Student: The target is an archaeal type II toxin-antitoxin system death-on-curing family toxin. Its site mixes arginines and lysines with hydrophobic patches and an exposed strand. How should a minibinder balance charge pairing against packing?

The target sequence is: MPEQVRYLTAEEIIEINKRVLSEIKVKRADSHRVASRKKVEDALAEVLEQEGDVYWKAATLLVGLIKAHAFDSGNRRTAYAATKVFLEANGKKLDIDVQPKVLAGIREGFYQTREVMEWLKGRGIRAFVRP

The starting binder is: GEEEEEEEELEEFWRELRGIKSEKDAKEFLRRNASYLFGEGEGESDVEVSDSEVKQFSRFMRQAKSPDDVEDVLEFFADDDDPELEKLLARYV

The predicted pose of the binder on its target:
């Protein structure tokens, strides 16, 4: 039986994108940068369909948002931040530090989602090797 | 010509990047190169970078050991489907 899970909404993920973009404030850039709300919704739908614990769903979310390219800017930062919020909303702690190389590997399809799940649990991950 | 100016701008970008030794250097780099990295603002006066982002960028850049590592850091902070940034980085791989 899947555990009862608190899911993020598309609106919450869009707000997270706004937050990460605001950490590098451009004086004239106050416009919302959603390229496709549908892409956010599709990524969330895949998470909802998964059977598994909260870490499996978190890995699905991270991989899905990185590959969806739903935003004009901040896609990787948004994906990592949303995954952190999701885990914390479900009583888990994301104690690992973000690693740009790992996110690049996710973007390139180098890792299986199970490997990403284990990484989120703090169990390490093999180094991304470019072809 | 225009091709020579582009090459000079690329050389300056890499010179600045290689010169990042501190959080102060990292902050100036982010402010001066915001157009390349974020596609926003026009020059230094239009960009404010949070202390947490400067610290994170500085840490990642000090840990970078190869052009690929630098590319990973820049793509993390920049939009990852920016073809101009990818062209820029590919010249140093």
């Amino acid at each position: 039986m899947p555990e009862q899970v608190r899911y993020l909404t598309a609106e919450e993920i869009i707000e997270i994108n706004k937050r990460v973009l605001s950490e590098i404030k451009v004086k004239r850039a106050d416009s919302h940068r959603v390229a496709s709300r549908k892409k956010v919704e599709d990524a969330l739908a895949e998470v909802l369909e998964q059977e598994g614990d909260v870490y499996w769903k978190a890995a699905t979310l991270l991989v899905g948002l990185i590959k969806a390219h739903a935003f004009d800017s901040g896609n990787r930062r948004t994906a990592y931040a949303a995954t952190k919020v999701f885990l914390e909303a479900n009583g888990k702690k994301l104690d690992i530090d973000v690693q740009p190389k790992v996110l690049a590997g996710i973007r390139e399809g180098f890792y299986q989602t199970r490997e990403v799940m284990e990484w989120l649990k703090g169990r390490g991950i093999r180094a991304f090797v470019r072809p | 010509g225009e091709e020579e100016e582009e090459e000079e701008e690329l050389e300056e970008f890499w010179r600045e990047l290689r010169g990042i030794k501190s959080e102060k250097d990292a902050k100036e780099f982010l402010r001066r190169n915001a157009s390349y990295l974020f596609g926003e603002g026009e020059g230094e006066s239009d960009v404010e970078v949070s202390d947490s982002e400067v610290k994170q960028f500085s840490r990642f850049m000090r840990q970078a050991k190869s052009p690929d590592d630098v590319e990973d850091v820049l793509e993390f902070f920049a939009d990852d489907d920016d073809p101009e940034l990818e062209k820029l980085l590919a010249r140093y791989v």

Tutor: All structures and binding effects here are model predictions, not experimental findings. Each step mutates the template, the best binder so far, and is compared with it. The contact partners we name are target residues.

Student: The first step is Gly41Asp, Gln56Arg and Glu71Asn. The original residues only graze target Val26, Val98 and Arg130, respectively.

Tutor: Computed binding holds level, so the template stays. Arg56 packs against Val98, while Asp41 and Asn71 find no lasting partner. These positions seem peripheral.

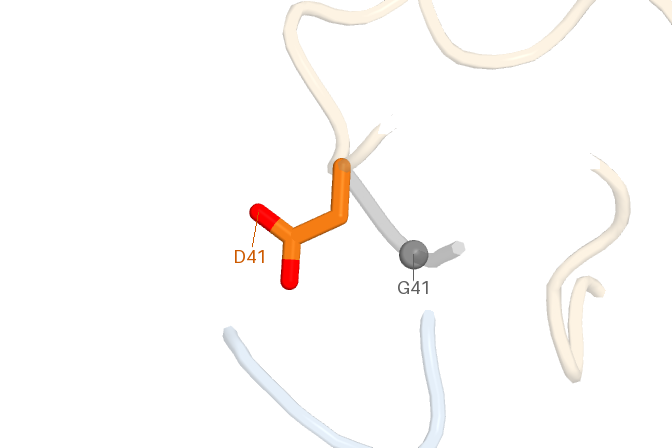
Gly41Asp, with no target residue near enough to draw; close-ups show old side chains gray, new ones orange and target residues blue. Throughout, dashed lines are the polar contacts of just the one model drawn; some don't hold up in repeat predictions, and the text doesn't count them.

Student: What about Asp72Ala? The aspartate lies against target Pro100 and Lys101 and forms salt bridges with Lys101 and Arg130.

Tutor: Predicted affinity increases, and this becomes the template. Ala72 keeps the packing without the salt bridges. Perhaps stripping water from a carboxylate beside proline costs more than those bridges repay; alanine also favors helices.

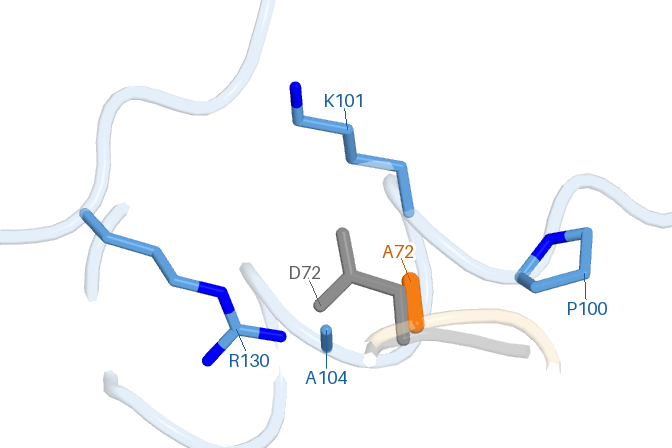
Asp72Ala with target Pro100, Lys101, Ala104 and Arg130.

Student: Next come Asp69Trp, Glu75Trp and Asp79Asn. Asp69 pairs with target Lys101, Glu75 with Arg76 and Arg130, and Asp79 touches Ser73.

Tutor: Computed binding goes down sharply, and the variant has no reliable placement. Lost negative charge or tryptophan's bulk could be responsible.

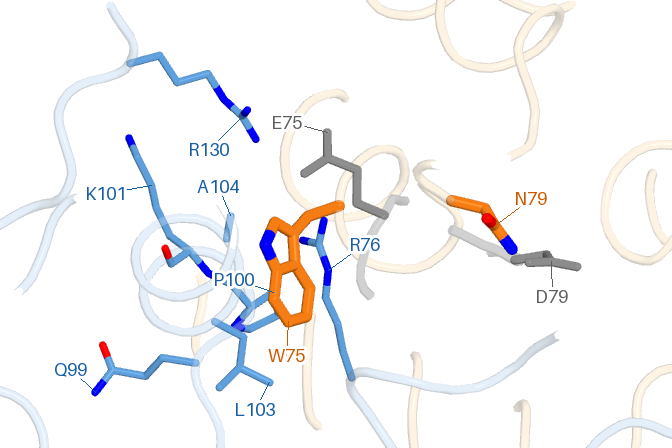
Glu75Trp and Asp79Asn with target residues including Arg76, Lys101 and Arg130.

Student: And Phe38Tyr, Glu48Thr and Glu75Leu? Phe38 rests on target Ile24, Glu48 hydrogen-bonds backbone to backbone with Lys25, and Glu75 has its arginine partners.

Tutor: They are predicted to be tolerated, leaving the template unchanged. Tyr38 still meets Ile24, and Leu75 just brushes Arg76. Thr48 preserves the strand pairing, which uses main-chain atoms.

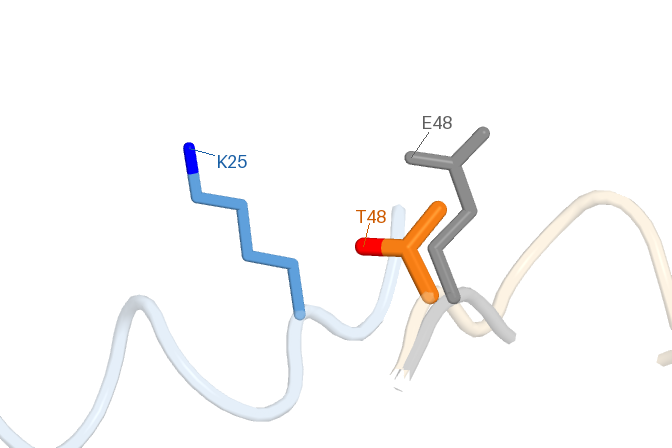
Glu48Thr with target Lys25.

Student: Now Glu48Met, Ser66Gly and Ala72Gly. Glu48 pairs with target Lys25, Ser66 skims Lys101, and Ala72 sits against Pro100 and Lys101.

Tutor: This is a poorer predicted binder, with uncertain docking. Glycine removes Ala72's methyl and may loosen its helix, though any of these mutations could contribute.

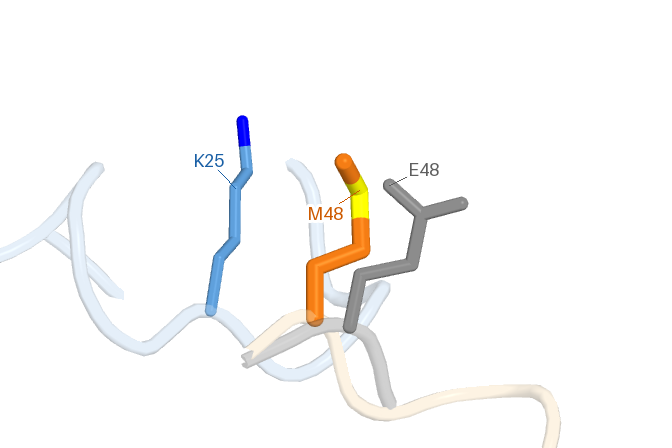
Glu48Met with target Lys25.

Student: What does Phe60Leu do? This helical phenylalanine covers target Val98 and Pro100.

Tutor: It is predicted to be harmless, without displacing the template. Leucine covers the same residues, suggesting that the patch needs no aromatic ring here.

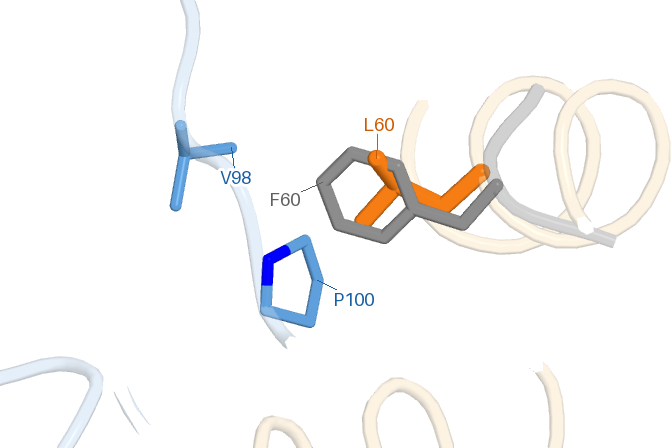
Phe60Leu with target Val98 and Pro100.

Student: Consider Glu40Leu, Phe60Gly and Asp69Asn. Glu40 touches target Val26, Phe60 covers that patch, and Asp69 pairs with Lys101.

Tutor: The combination is predicted to be very damaging, and no trustworthy complex emerges. Glycine cannot cover the patch and asparagine cannot form a salt bridge, so both are plausible causes.

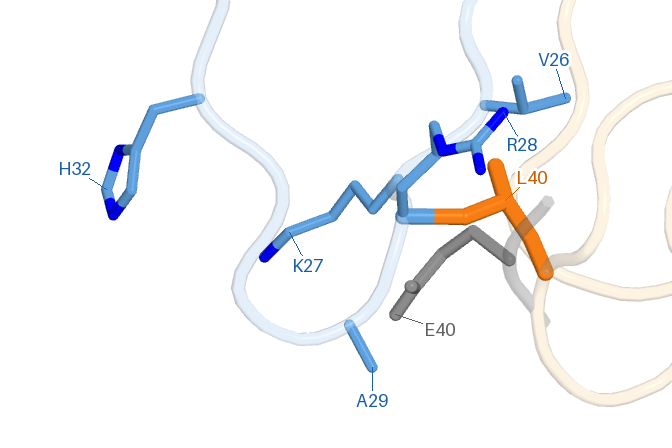
Glu40Leu with target Val26, Lys27, Arg28, Ala29 and His32.

Student: How about Arg59Lys, Asp69Asn and Asp80Ser? The original residues form salt bridges with target Asp97, Lys101 and Arg76, respectively.

Tutor: Predicted affinity decreases greatly, and the binding arrangement is unresolved. Lysine retains a positive charge, so I suspect the lost carboxylates facing basic residues.

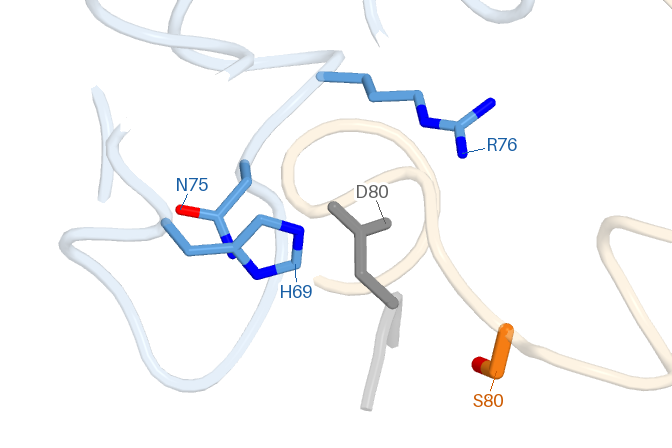
Asp80Ser with target His69, Asn75 and Arg76.

Student: And Glu75Leu alone? The glutamate lies along target Arg76, pairing with it and Arg130.

Tutor: Computed binding is essentially unchanged, as is the template. Leucine still packs against Arg76, so these salt bridges appear dispensable.

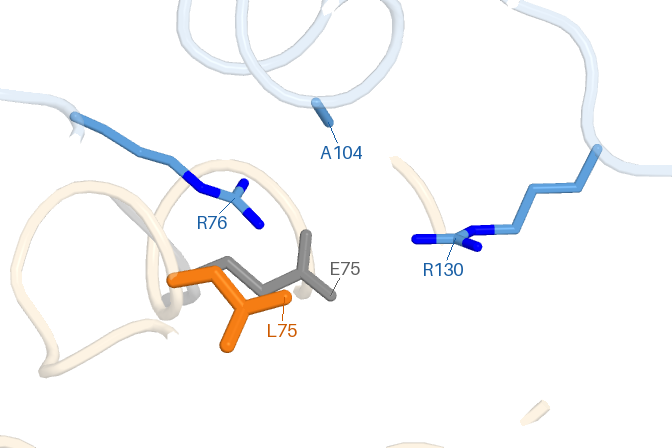
Glu75Leu with target Arg76, Ala104 and Arg130.

Student: Next are Phe38Tyr, Glu42Val and Glu53Ala. Phe38 touches target Ile24, and Glu42 currently has no stable partner. Glu53 contacts Ile24 and pairs with Arg77, but sits close to Glu23.

Tutor: Computed binding goes up greatly, and all three enter the template. Tyr38 adds Val26 packing and a backbone hydrogen bond with Arg28, Val42 meets Val26, and Ala53 fits against Glu23 and Ile24. Better hydrophobic coverage and relief of like-charge repulsion probably help, but their shares cannot be separated.

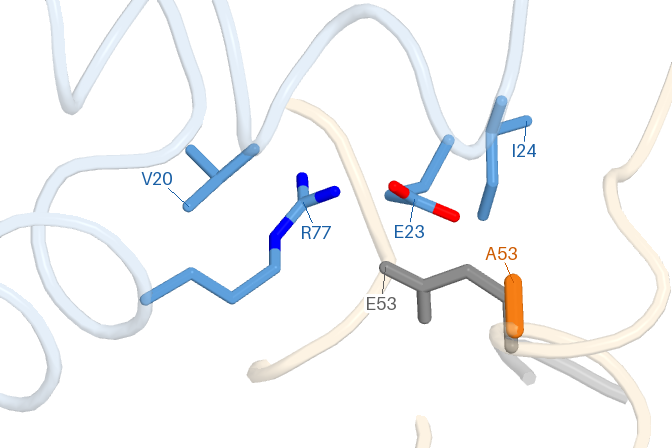
Glu53Ala with target Val20, Glu23, Ile24 and Arg77.

Student: What of Ser52Thr, Asp69Asn and Ala78Leu? Ser52 grazes target Glu23, Asp69 pairs with Lys101, and Ala78 brushes Ser73 and Arg77.

Tutor: The result is a much poorer predicted binder. Thr52 still grazes Glu23, Leu78 has no persistent contact, and Asn69 loses the salt bridge. Every variant replacing Asp69 so far fares badly, suggesting its charge matters, although other mutations always accompany it.

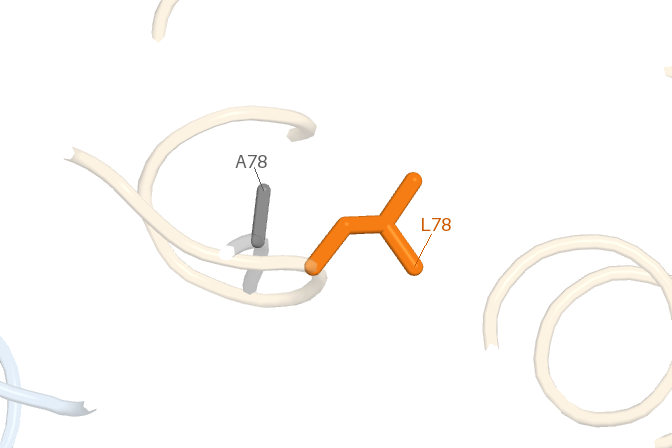
Ala78Leu, with no target residue near enough to draw.

Student: And Asp80Gln? In this template, the loop aspartate hydrogen-bonds to target Asn75 and the backbone of Gly74 and Asn75.

Tutor: It is predicted to be harmful. Glutamine lies against Asn75 and Arg76 and bonds to Arg76's backbone, but loses the earlier hydrogen bonds. A short carboxylate probably suits this cluster of donors better.

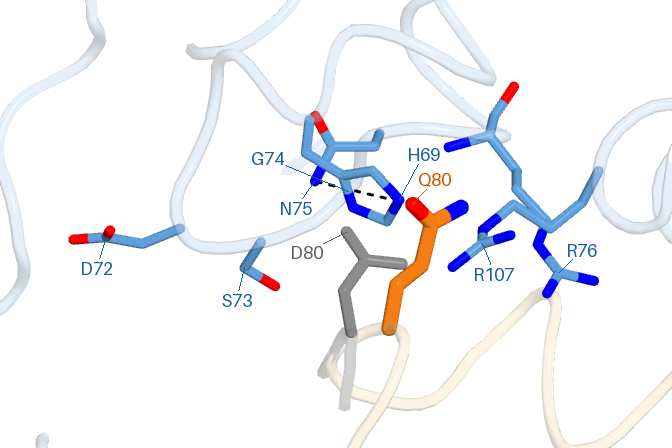
Asp80Gln with target residues including Gly74, Asn75 and Arg76.

Student: What happens with Phe76Thr? This helical residue nestles among target Arg76, Arg77, Val98, Pro100 and Leu103, with a backbone hydrogen bond to Arg77.

Tutor: Predicted affinity decreases steeply. Threonine keeps only the Arg77 contacts, and hydrogen bonds from binder Ser50 and Phe77 also disappear. It seems too small to fill the pocket and anchor the interface.

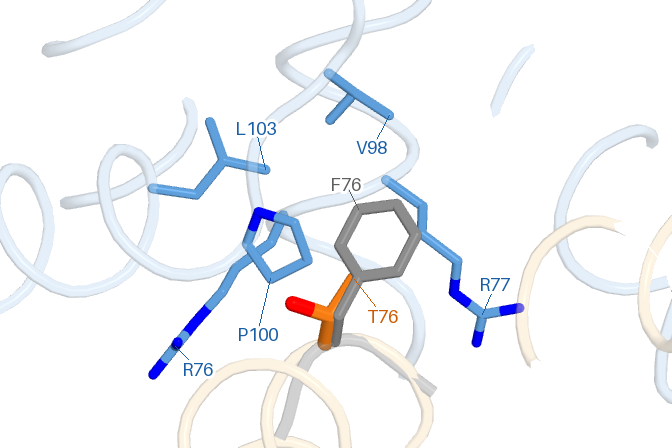
Phe76Thr with target Arg76, Arg77, Val98, Pro100 and Leu103.

Student: Now Trp14Phe, Phe60Leu and Glu75Leu. Trp14 has no regular target contact, Phe60 covers Val98 and Pro100, and Glu75 pairs with Arg76 and Arg130.

Tutor: Together they are predicted to be advantageous, and they join the template. Phe14 stays off the target, Leu60 keeps its patch, and Leu75 grazes Arg76. Binder Ala78 and Asp80 gain hydrogen bonds with Arg77 and Arg76. Each leucine was neutral alone, and the mutated residues' contacts don't explain the gain.

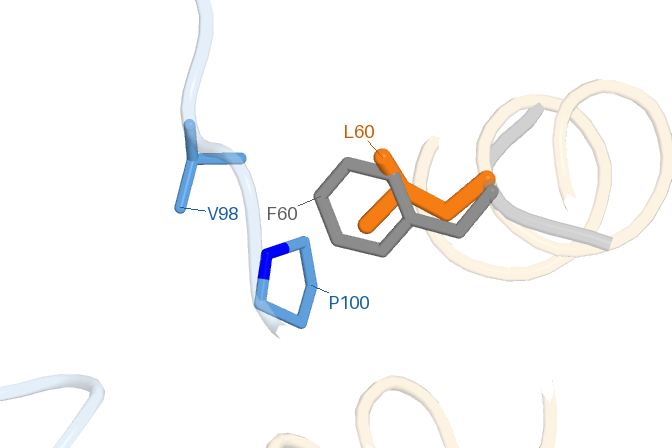
Phe60Leu with target Val98 and Pro100.

Student: How about Glu48Tyr, Phe76Tyr and Asp80Glu? Glu48 pairs with target Lys25, Phe76 fills its pocket, and Asp80 bonds to the Asn75 and Arg76 backbone and pairs with Arg76's charge.

Tutor: Computed binding goes down. Both tyrosines keep the old contacts, but Glu80 merely brushes target Asp72 and Ser73. As with glutamine, extra length may spoil the fit, though a cost from the tyrosines remains possible.

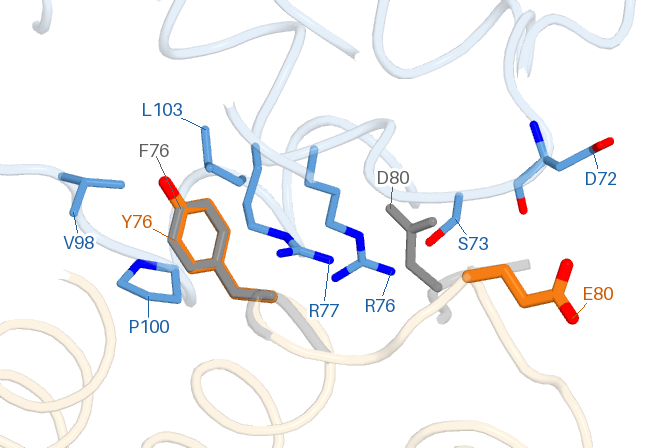
Phe76Tyr and Asp80Glu with target residues including Asp72, Ser73, Arg76 and Pro100.

Student: Consider Tyr38Phe, Glu48Thr and Glu86Leu. Tyr38 contacts target Ile24, Val26 and Arg28, Glu48 pairs with Lys25, and Glu86 forms a salt bridge with Arg107.

Tutor: Predicted affinity decreases. Phe38 and Thr48 preserve their contacts, while Leu86 loses Arg107 and binder Ala78 loses its bond to Arg77. The missing salt bridge is a likely contributor, but is not tested alone.

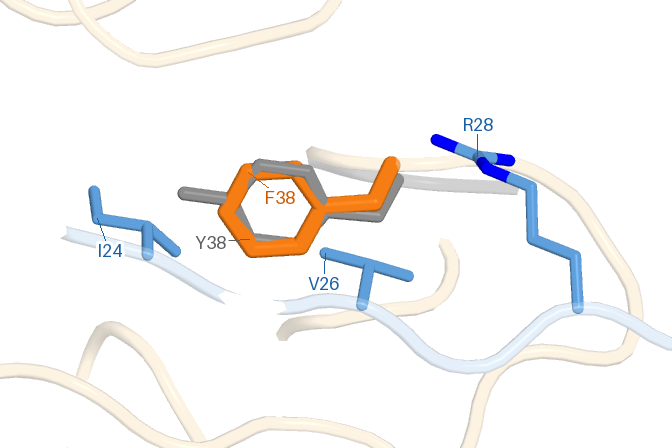
Tyr38Phe with target Ile24, Val26 and Arg28.

Student: And Val49Ile? This strand residue packs against target Ile24.

Tutor: It is predicted to be tolerated, with no gain, so the template stands. Isoleucine makes the same contact, and its extra carbon apparently adds little.

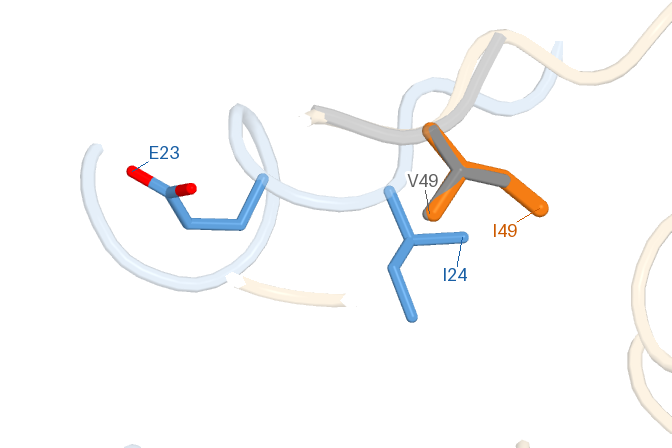
Val49Ile with target Glu23 and Ile24.

Student: Which design comes out best overall?

Tutor: The one carrying Trp14Phe, Phe38Tyr, Glu42Val, Glu53Ala, Phe60Leu, Asp72Ala and Glu75Leu. It is a far better predicted binder than the start, with a confidently modelled interface.

Its sequence is: GEEEEEEEELEEFFRELRGIKSEKDAKEFLRRNASYLYGEGVGESDVEVSDSAVKQFSRLMRQAKSPDDVEAVLLFFADDDDPELEKLLARYV

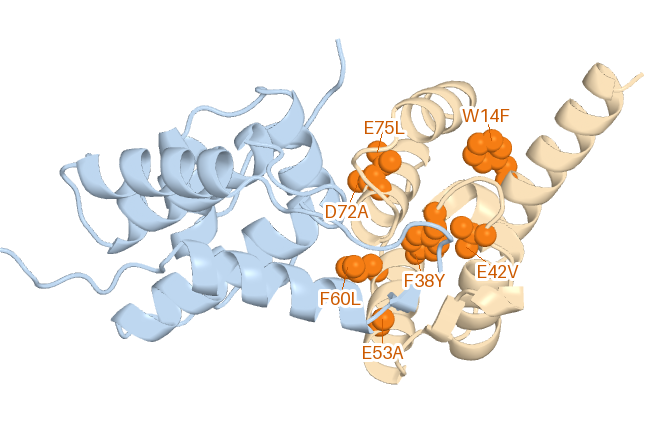
The final complex, with the target pale blue, the binder pale orange and side chains that differ from the start as orange spheres.

Student: So what does this target want from a binder?

Tutor: The predictions favor a hydrophobic center with well-placed charges around it. Binder Phe76 fills the main pocket, leucine or phenylalanine at 60 covers target Val98 and Pro100, and a small Ala72 fits against Pro100. Binder Asp46, Glu48 and Ser50 pair with the target's backbone along its strand, while Tyr38, Val42, Val49 and Ala53 cover target Ile24 and Val26.

They also favor a short carboxylate at binder position 80 and, less certainly, Asp69 and Glu86 facing target Lys101 and Arg107. Avoid shrinking Phe76 or lengthening Asp80, and be wary of glycine in the contacting helices or an acid beside target Glu23. Salt bridges are not equally valuable: the best design gives up those at binder positions 53, 72 and 75.